# Side-chain changes in a nanobody directed at a lichenan-specific phosphotransferase enzyme IIA component

Target, the enzyme IIA component: MEEIIMNLIMHSGEARSYSMEAIQAAKENNIEEAKNLIEKADEELGHAHNAQTSLIQAEAGGDKAEFSLLLCHAQDHFMTTMTLKDVAIEIIDIYTRL

Starting nanobody (VHH, 123 residues): EVQLLESGGGEVQPGGSLRLSCAASGFQFSNYDMSWYRQAPGKQREWVSTIDAGGSTDYAESVKGRFTISRDNAKNTLYLQMSSLRAEDTAVYYCAKRYHSEMGRSDENYYYWGQGTLVTVKP

Here is the predicted structure of the unmutated complex.
């Protein structure tokens, strides 16, 4: 359980960092680099998704995770970071049109 | 580094069959929804089929019943079995990996694209 929570937080944090770096690269007109950083952010979100899937599969098998504030925080990290990456993609697209 | 390498394209007579393959590397293939798209000369790229990470499939109406998408997660390979081919199926076929996203099911900015493989159905 604690390993799964820490994986959610850690990989979401990496994806957030890459997403913000991608926006910065787009601001500097480095669109190819911005897109490469989005690839890295998405790969980290894939790892975070694996951690979440493990919790869902365990619950389906009857091993229901206990609620905790830390688990809730980890889920918030994951979902808000996915939204941030989607917004970063849109921001990069805007810069390609300027 | 993500790579998608399509193969299996070629020339075929109407009514014939082809099997396309897409070798994937640089990401955890089993975690991703995978799609085939195609682009005929002078046309926009159009969706053909999707297989999600759980194995559920969906098809464009124009290919339903004729094309079968599948995946082999042990080999990191996506397939498209095409049968009853028609002249209008002539196109470059692209393998695509969809980013983890709440948005952009049809938006090409949310996909990583392969280089494509040409399928020609002779008139």
């Amino acid at each position: 359980m604690e390993e799964i929570i820490m994986n959610l937080i850690m990989h979401s944090g990496e994806a957030r960092s890459y997403s913000m770096e991608a926006i910065q690269a787009a601001k500097e007109n480095n669109i190819e680099e911005a897109k490469n950083l989005i690839e890295k952010a998405d790969e980290e979100l894939g790892h975070a998704h694996n951690a979440q899937t493990s919790l869902i599969q365990a619950e389906a098998g009857g091993d229901k995770a206990e609620f905790s504030l830390l688990l809730c925080h980890a889920q918030d990290h994951f979902m808000t970071t996915m939204t941030l990456k989607d917004v970063a993609i849109e921001i990069i697209d805007i810069y390609t049109r300027l | 580094e993500v790579q998608l390498l399509e193969s299996g394209g070629g020339e075929v007579q109407p009514g014939g069959s082809l099997r396309l393959s897409c070798a994937a590397s640089g990401f955890q293939f089993s975690n991703y929804d995978m799609s085939w798209y195609r682009q005929a000369p002078g046309k926009q790229r159009e969706w053909v089929s999707t297989i999600d990470a759980g194995g559920s499939t969906d098809y464009a109406e124009s290919v339903k019943g004729r094309f079968t998408i599948s995946r082999d997660n042990a080999k990191n390979t996506l397939y498209l079995q095409m049968s009853s081919l028609r002249a209008e199926d002539t196109a470059v076929y692209y393998c695509a990996k969809r980013y983890h996203s709440e948005m952009g099911r049809s938006d090409e900015n949310y996909y990583y694209w392969g280089q494509g493989t040409l399928v020609t159905v002779k008139p």

The site was a helical, acidic surface, where target E39, D42, E43, D86, E90 and D93 lay among the nonpolar I38, L45, M82 and I89. The nanobody engaged it mainly through CDR3, with help from CDR1. All structures and binding outcomes here came from prediction, not measurement.

Numbering is sequential along each chain and follows no antibody scheme. Residues are the binder's unless marked as the target's. Each mutant was built on the running best, initially the starting nanobody, and compared with it.

## Y99R and H100F

Against the target, Y99R with H100F made for a far worse predicted binder. In CDR3, Y99 had rested against target I38, E39 and D42 and hydrogen-bonded to E39, while the H100 backbone had bonded to target D42 and K85. The mutant could not be placed reliably, so neither change could be singled out.

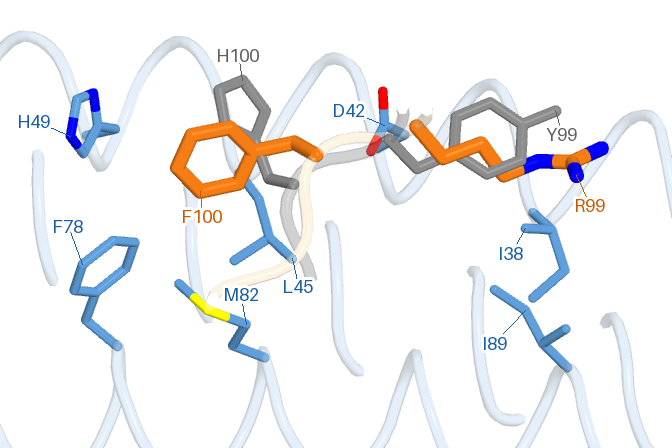
H100F and Y99R near target I38, D42, L45 and H49, with old side chains gray, new ones orange and target residues blue. Only one of the repeated predictions is pictured each time, with dashes for its possible hydrogen bonds; the text goes by what most predictions agree on, which may be fewer bonds.

## Y99F and N109Q

The Y99F and N109Q mutant was assessed next, and its predicted binding was far weaker than that of the running best. Phenylalanine lacks the hydroxyl available for bonding to target E39, whereas N109 in CDR3 had only grazed target I89 and D93. This suggested Y99F as the costlier change, though no dependable structure emerged to confirm it.

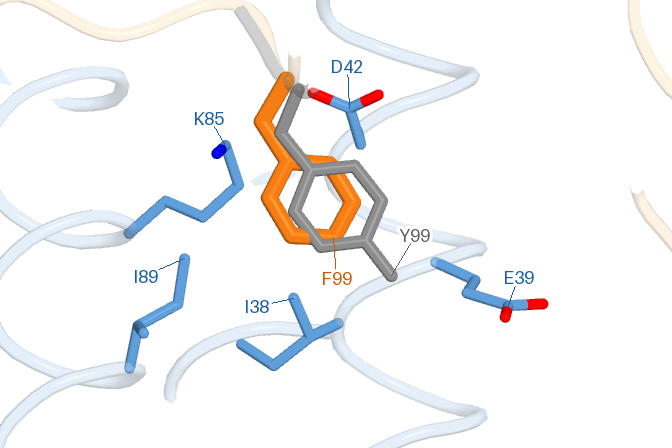
Y99F beside target I38, E39, D42 and I89.

## H100P and Y110H

Binding was computed for H100P with Y110H, which hurt it greatly and left the binder's position uncertain. Y110 in CDR3 had hydrogen-bonded to target E90 and the backbone of target D86. Proline has no amide hydrogen and restricts the main chain, so it may have disrupted the backbone bonding from position 100 to target D42 and K85.

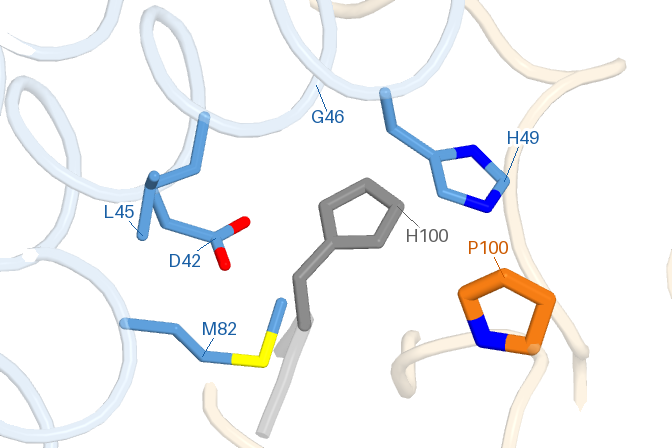
H100P laid onto the earlier design's pose, near target D42, G46 and H49.

## S101Y and Y110L

S101Y with Y110L made for a much poorer binder in the prediction, with no trustworthy complex. The small CDR3 residue S101 had hydrogen-bonded to target D86, where tyrosine may have been too bulky. Leucine at 110 also gave up the hydroxyl and the ring that had covered target D86 and I89.

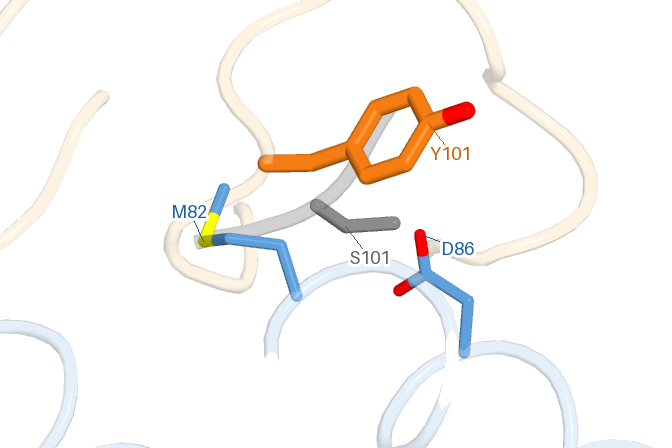
S101Y beside target M82 and D86.

## Y99H and E102K

For Y99H with E102K, modelled binding was far weaker than that of the running best. E102 in CDR3 had leaned on target M82 and bonded to target D86 through its backbone. Histidine may have covered target I38 less well than Y99 had, but the model was too uncertain to show this.

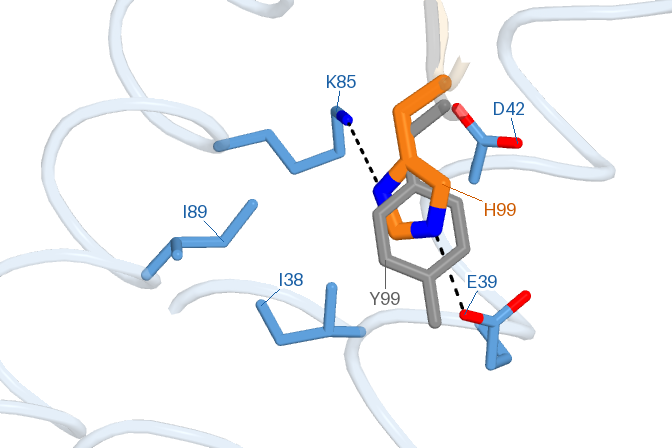
Y99H among target I38, E39, D42 and I89.

## E102D and N109R

Binding was predicted for E102D with N109R, which hurt it severely. Aspartate shortened the side chain lying against target M82, perhaps drawing charge toward a nonpolar surface. Arginine might have suited the nearby target D93, but no credible arrangement was obtained, and the starting nanobody remained the running best.

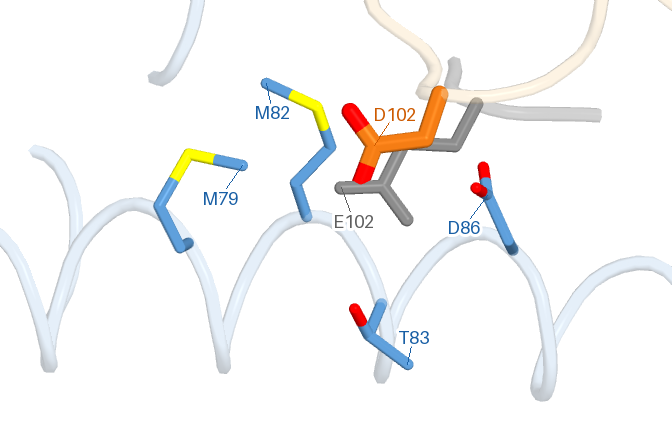
E102D near target M79, M82, T83 and D86.

## S101T and Y110H

Against the target, S101T with Y110H made for a better predicted binder, and both changes were carried forward. T101 kept the hydrogen bond to target D86. H110 still lay against target D86 and I89 and bonded to target E90, but lost the bond to the target D86 backbone, while Y112 lost its contact with target E39. These contacts did not explain the gain, although branched threonine may have steadied the loop.

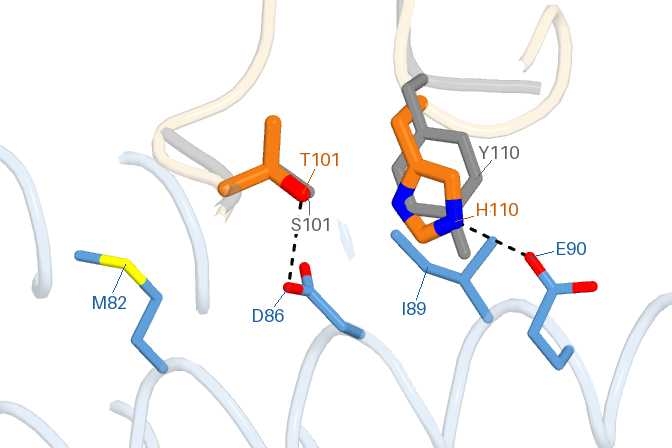
Y110H and S101T with target M82, D86, I89 and E90.

## M103F and N109K

The M103F and N109K mutant had weaker predicted binding than the running best. K109 formed salt bridges with target E90 and D93, which asparagine had scarcely reached. However, M103 in CDR3 had rested on target D86, and phenylalanine only brushed it. That loss may have outweighed the new charge pairing.

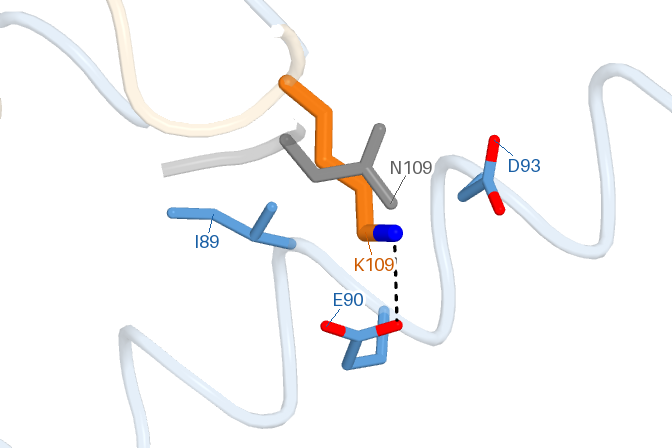
N109K beside target I89, E90 and D93.

## Y32K, K97N, T101Y and H110F

Binding was modelled for Y32K, K97N, T101Y and H110F, which together hurt it greatly. The changes removed the CDR1 tyrosine bonded to target D42, the CDR3 lysine paired with target E39 and the histidine bonded to target E90, and again put bulk at 101. Without a reliable structure, the costs could not be apportioned.

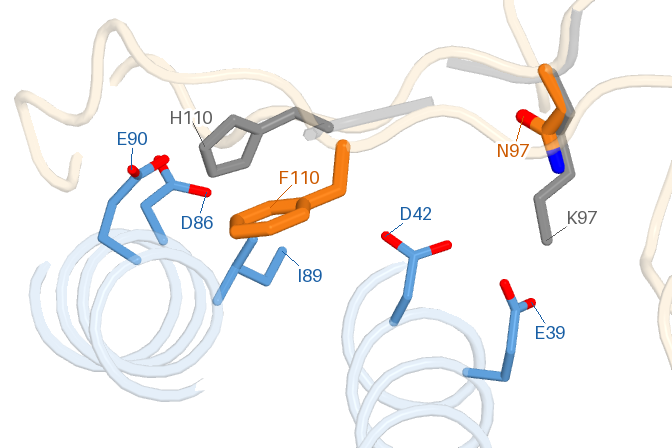
H110F and K97N laid onto the earlier design's pose, with target E39, D86, I89 and E90.

## Q28T and H110Y

Q28T with H110Y made for a better computed binder, which became the running best. In CDR1, Q28 had hardly met target N50, whereas T28 hydrogen-bonded to target E43 through both backbone and side chain. Y32 gained a bond to the target E43 backbone, and Y110 recovered its bond to the target D86 backbone, although M103 lost its packing there.

A short hydroxyl side chain can share a carboxylate with its own backbone amide, which plausibly suited position 28. Either change could nevertheless have supplied the gain.

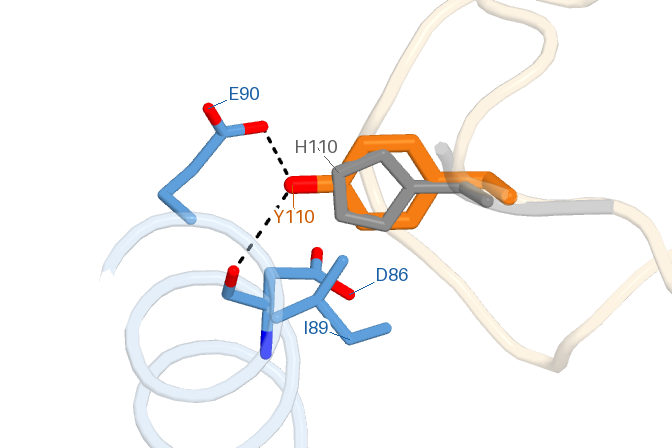
H110Y against target D86, I89 and E90.

## Y99R, H100F, T101I and E102P

With Y99R, H100F, T101I and E102P, expected binding was far weaker than that of the running best, and no convincing complex formed in the model. The ring against target I38 and I89 was gone. Isoleucine at 101 lacked a hydroxyl and proline at 102 an amide hydrogen, which probably compromised bonding to target D86.

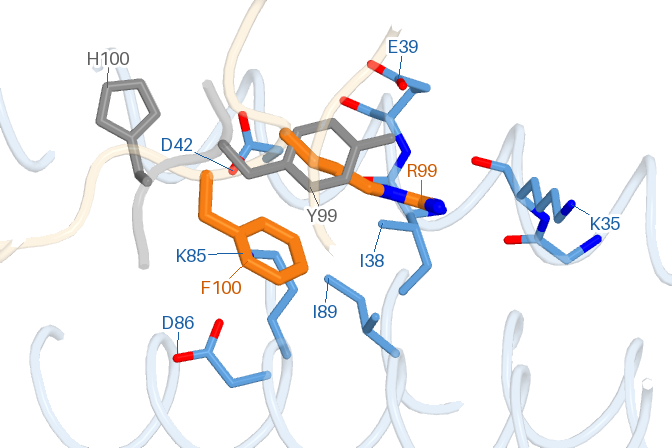
Y99R and H100F laid onto the earlier design's pose, near target I38, E39, D42 and K85.

## T101S and E102V

Binding was computed for T101S with E102V, which neither helped nor hurt it, and the pair was not kept. Both positions retained their hydrogen bonds to target D86. Valine extended the packing from target M82 to M79 and T83, but this wider nonpolar contact brought no net gain alongside serine.

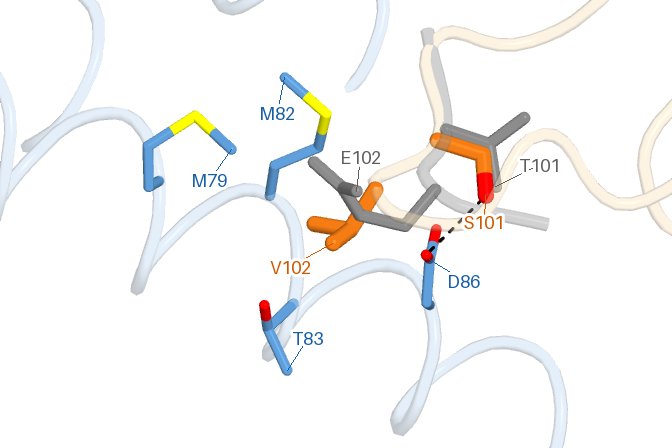
E102V and T101S with target M79, M82, T83 and D86.

## H100F, E102V, N109K and Y110F

Against the target, H100F, E102V, N109K and Y110F made for a better predicted binder, and all were carried forward. F100 gave up a side-chain hydrogen bond to target D42 but kept its backbone bonds, and added target L45 to its packing on G46 and H49. V102 preserved the contacts with target M82 and D86 while removing a negative charge near an acidic surface.

K109 lay along target I89 and formed salt bridges with target E90 and D93. F110 lost the tyrosine's hydrogen bonds but covered target D86, I89 and E90, and M103 settled back onto target D86. Better charge matching and nonpolar packing were plausible causes, though no change was isolated.

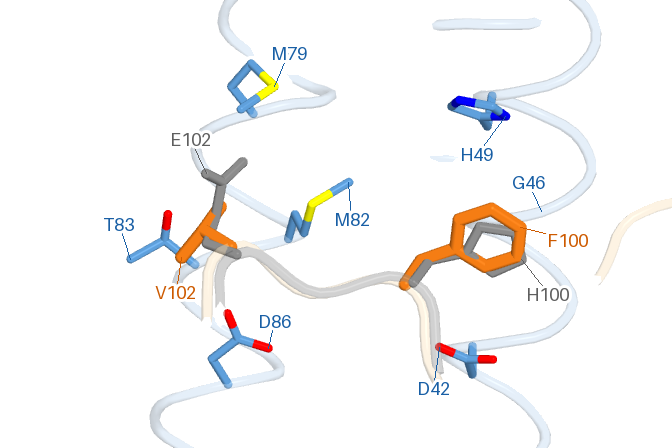
H100F and E102V near target D42, G46, H49, M82 and D86.

## T28L and K109R

The T28L and K109R mutant was predicted to bind far more weakly than the running best. Leucine lost the hydrogen bonds to target E43 and only skimmed target H47 and N50. Y32 also lost its bond to target E43, and Y99 its packing on target E39. R109 kept the salt bridges but no longer lay against target I89 and E90. Loosening of CDR1 seemed the likelier cause, although arginine may have contributed.

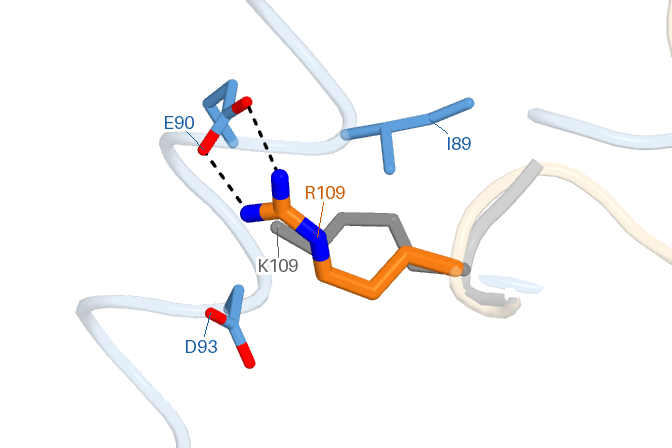
K109R beside target I89, E90 and D93.

## T28N, V102L, K109H and Y112N

Binding was modelled for T28N, V102L, K109H and Y112N, which hurt it badly. N28 barely reached target E43, and H109 touched target D93 without salt bridges. Y32 and Y99 lost hydrogen bonds to target E43 and E39, respectively, and K97 switched from target E39 to D42. L102 added contact with target M79, and N112 in CDR3 traded packing on target E39 for a hydrogen bond, but these apparently did not compensate.

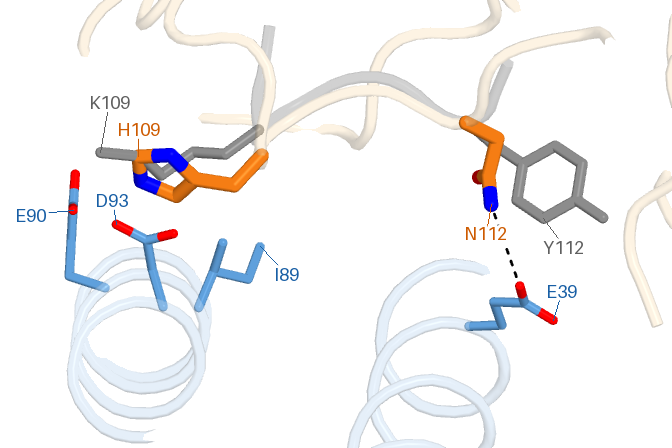
K109H and Y112N with target E39, I89, E90 and D93.

## N31H and F100T

N31H with F100T made for a far worse predicted binder, whose placement was unresolved. N31 in CDR1 had made only glancing contact with target G46, H47 and N50. Threonine was probably too small to replace the ring over target L45, G46 and H49, although crowding by H31 remained possible.

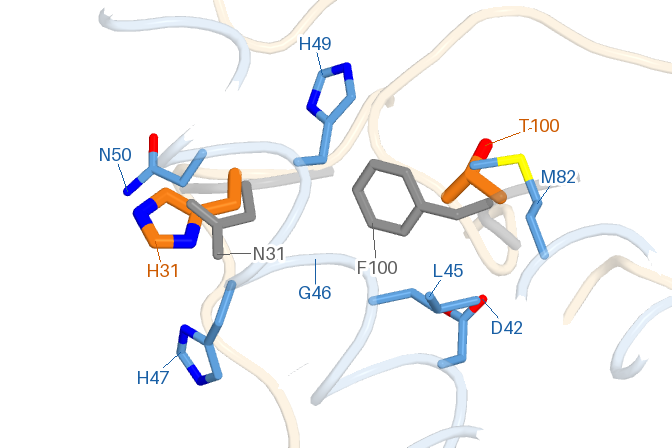
F100T and N31H laid onto the earlier design's pose, near target L45, G46, H49 and N50.

## F27W, Y32L, K97D and K109S

For F27W, Y32L, K97D and K109S, computed binding was far weaker than that of the running best, and no dependable geometry resulted. F27 in CDR1 had only grazed target E43, but Y32 had hydrogen-bonded to target D42 and E43. The lysines paired with target E39, E90 and D93 were removed, and D97 probably repelled target E39.

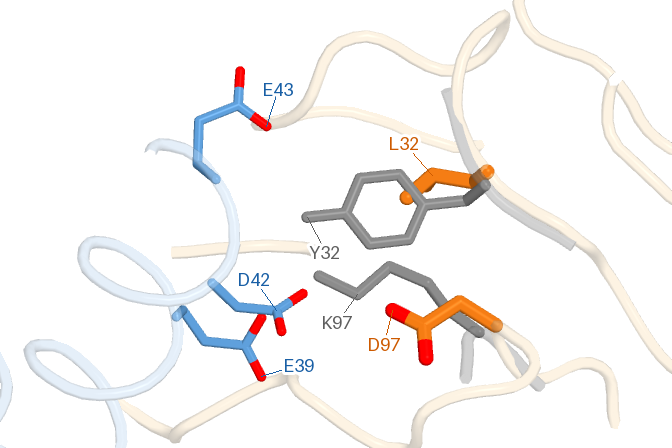
Y32L and K97D laid onto the earlier design's pose, with target E39, D42 and E43.

## T101S, M103F, S106D and F110Y

Binding was predicted for T101S, M103F, S106D and F110Y, which left it about the same, so the running best stood. S101 still bonded to target D86, and F103 this time rested on that residue and added a backbone bond. Y110 regained a hydrogen bond to target E90, while D106 in CDR3 made no lasting contact. D107 no longer sat close to the like charge of target E90. The contacts did not explain why these apparent gains yielded nothing.

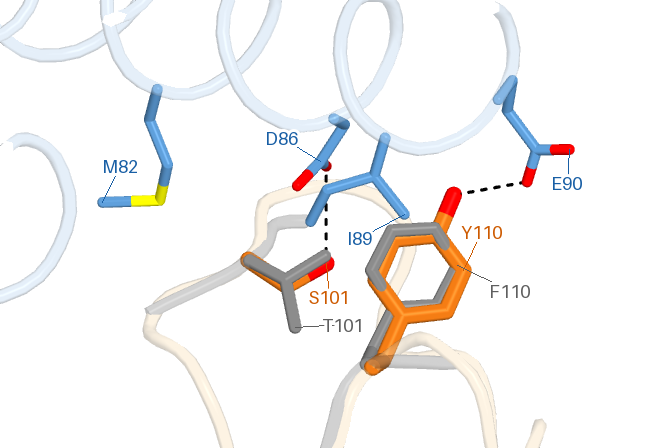
F110Y and T101S near target M82, D86, I89 and E90.

## Q28T, H100F, S101T, E102V, N109K and Y110F combined

The best design overall carried these six changes. Its predicted binding was far better than that of the starting nanobody, and its interface was modelled with confidence.

Final sequence: EVQLLESGGGEVQPGGSLRLSCAASGFTFSNYDMSWYRQAPGKQREWVSTIDAGGSTDYAESVKGRFTISRDNAKNTLYLQMSSLRAEDTAVYYCAKRYFTVMGRSDEKFYYWGQGTLVTVKP

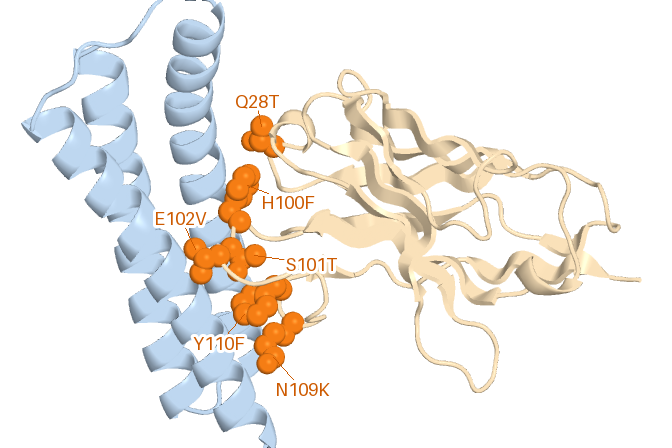
The whole final complex, with the target pale blue, the binder pale orange and side chains that differ from the start as orange spheres.

The predictions favored a binder that met the target's acidic residues with hydrogen-bond donors and positive charge. T28 and Y32 bonded to target E43 and D42, K97 paired with target E39, and K109 paired with target E90 and D93. Salt bridges from 109 did not guarantee improvement, since some poorer mutants also had them.

At the centre, the predictions favored tyrosine at 99 against target I38, E39, D42 and I89, and an aromatic ring at 100 over target L45, G46 and H49. Position 101 suited a small hydroxyl side chain for target D86, and 102 accepted valine against target M82. Position 110 suited a ring over target D86 and I89, with tyrosine, histidine and phenylalanine each appearing in an improved mutant.

The predictions disfavored mutants that replaced Y32, K97 or Y99, exchanged T28 for leucine or asparagine, put tyrosine or isoleucine at 101, or placed proline at 100 or 102, where the backbone itself bonded to the target. Because every mutant combined changes, these preferences remained inferences about individual positions.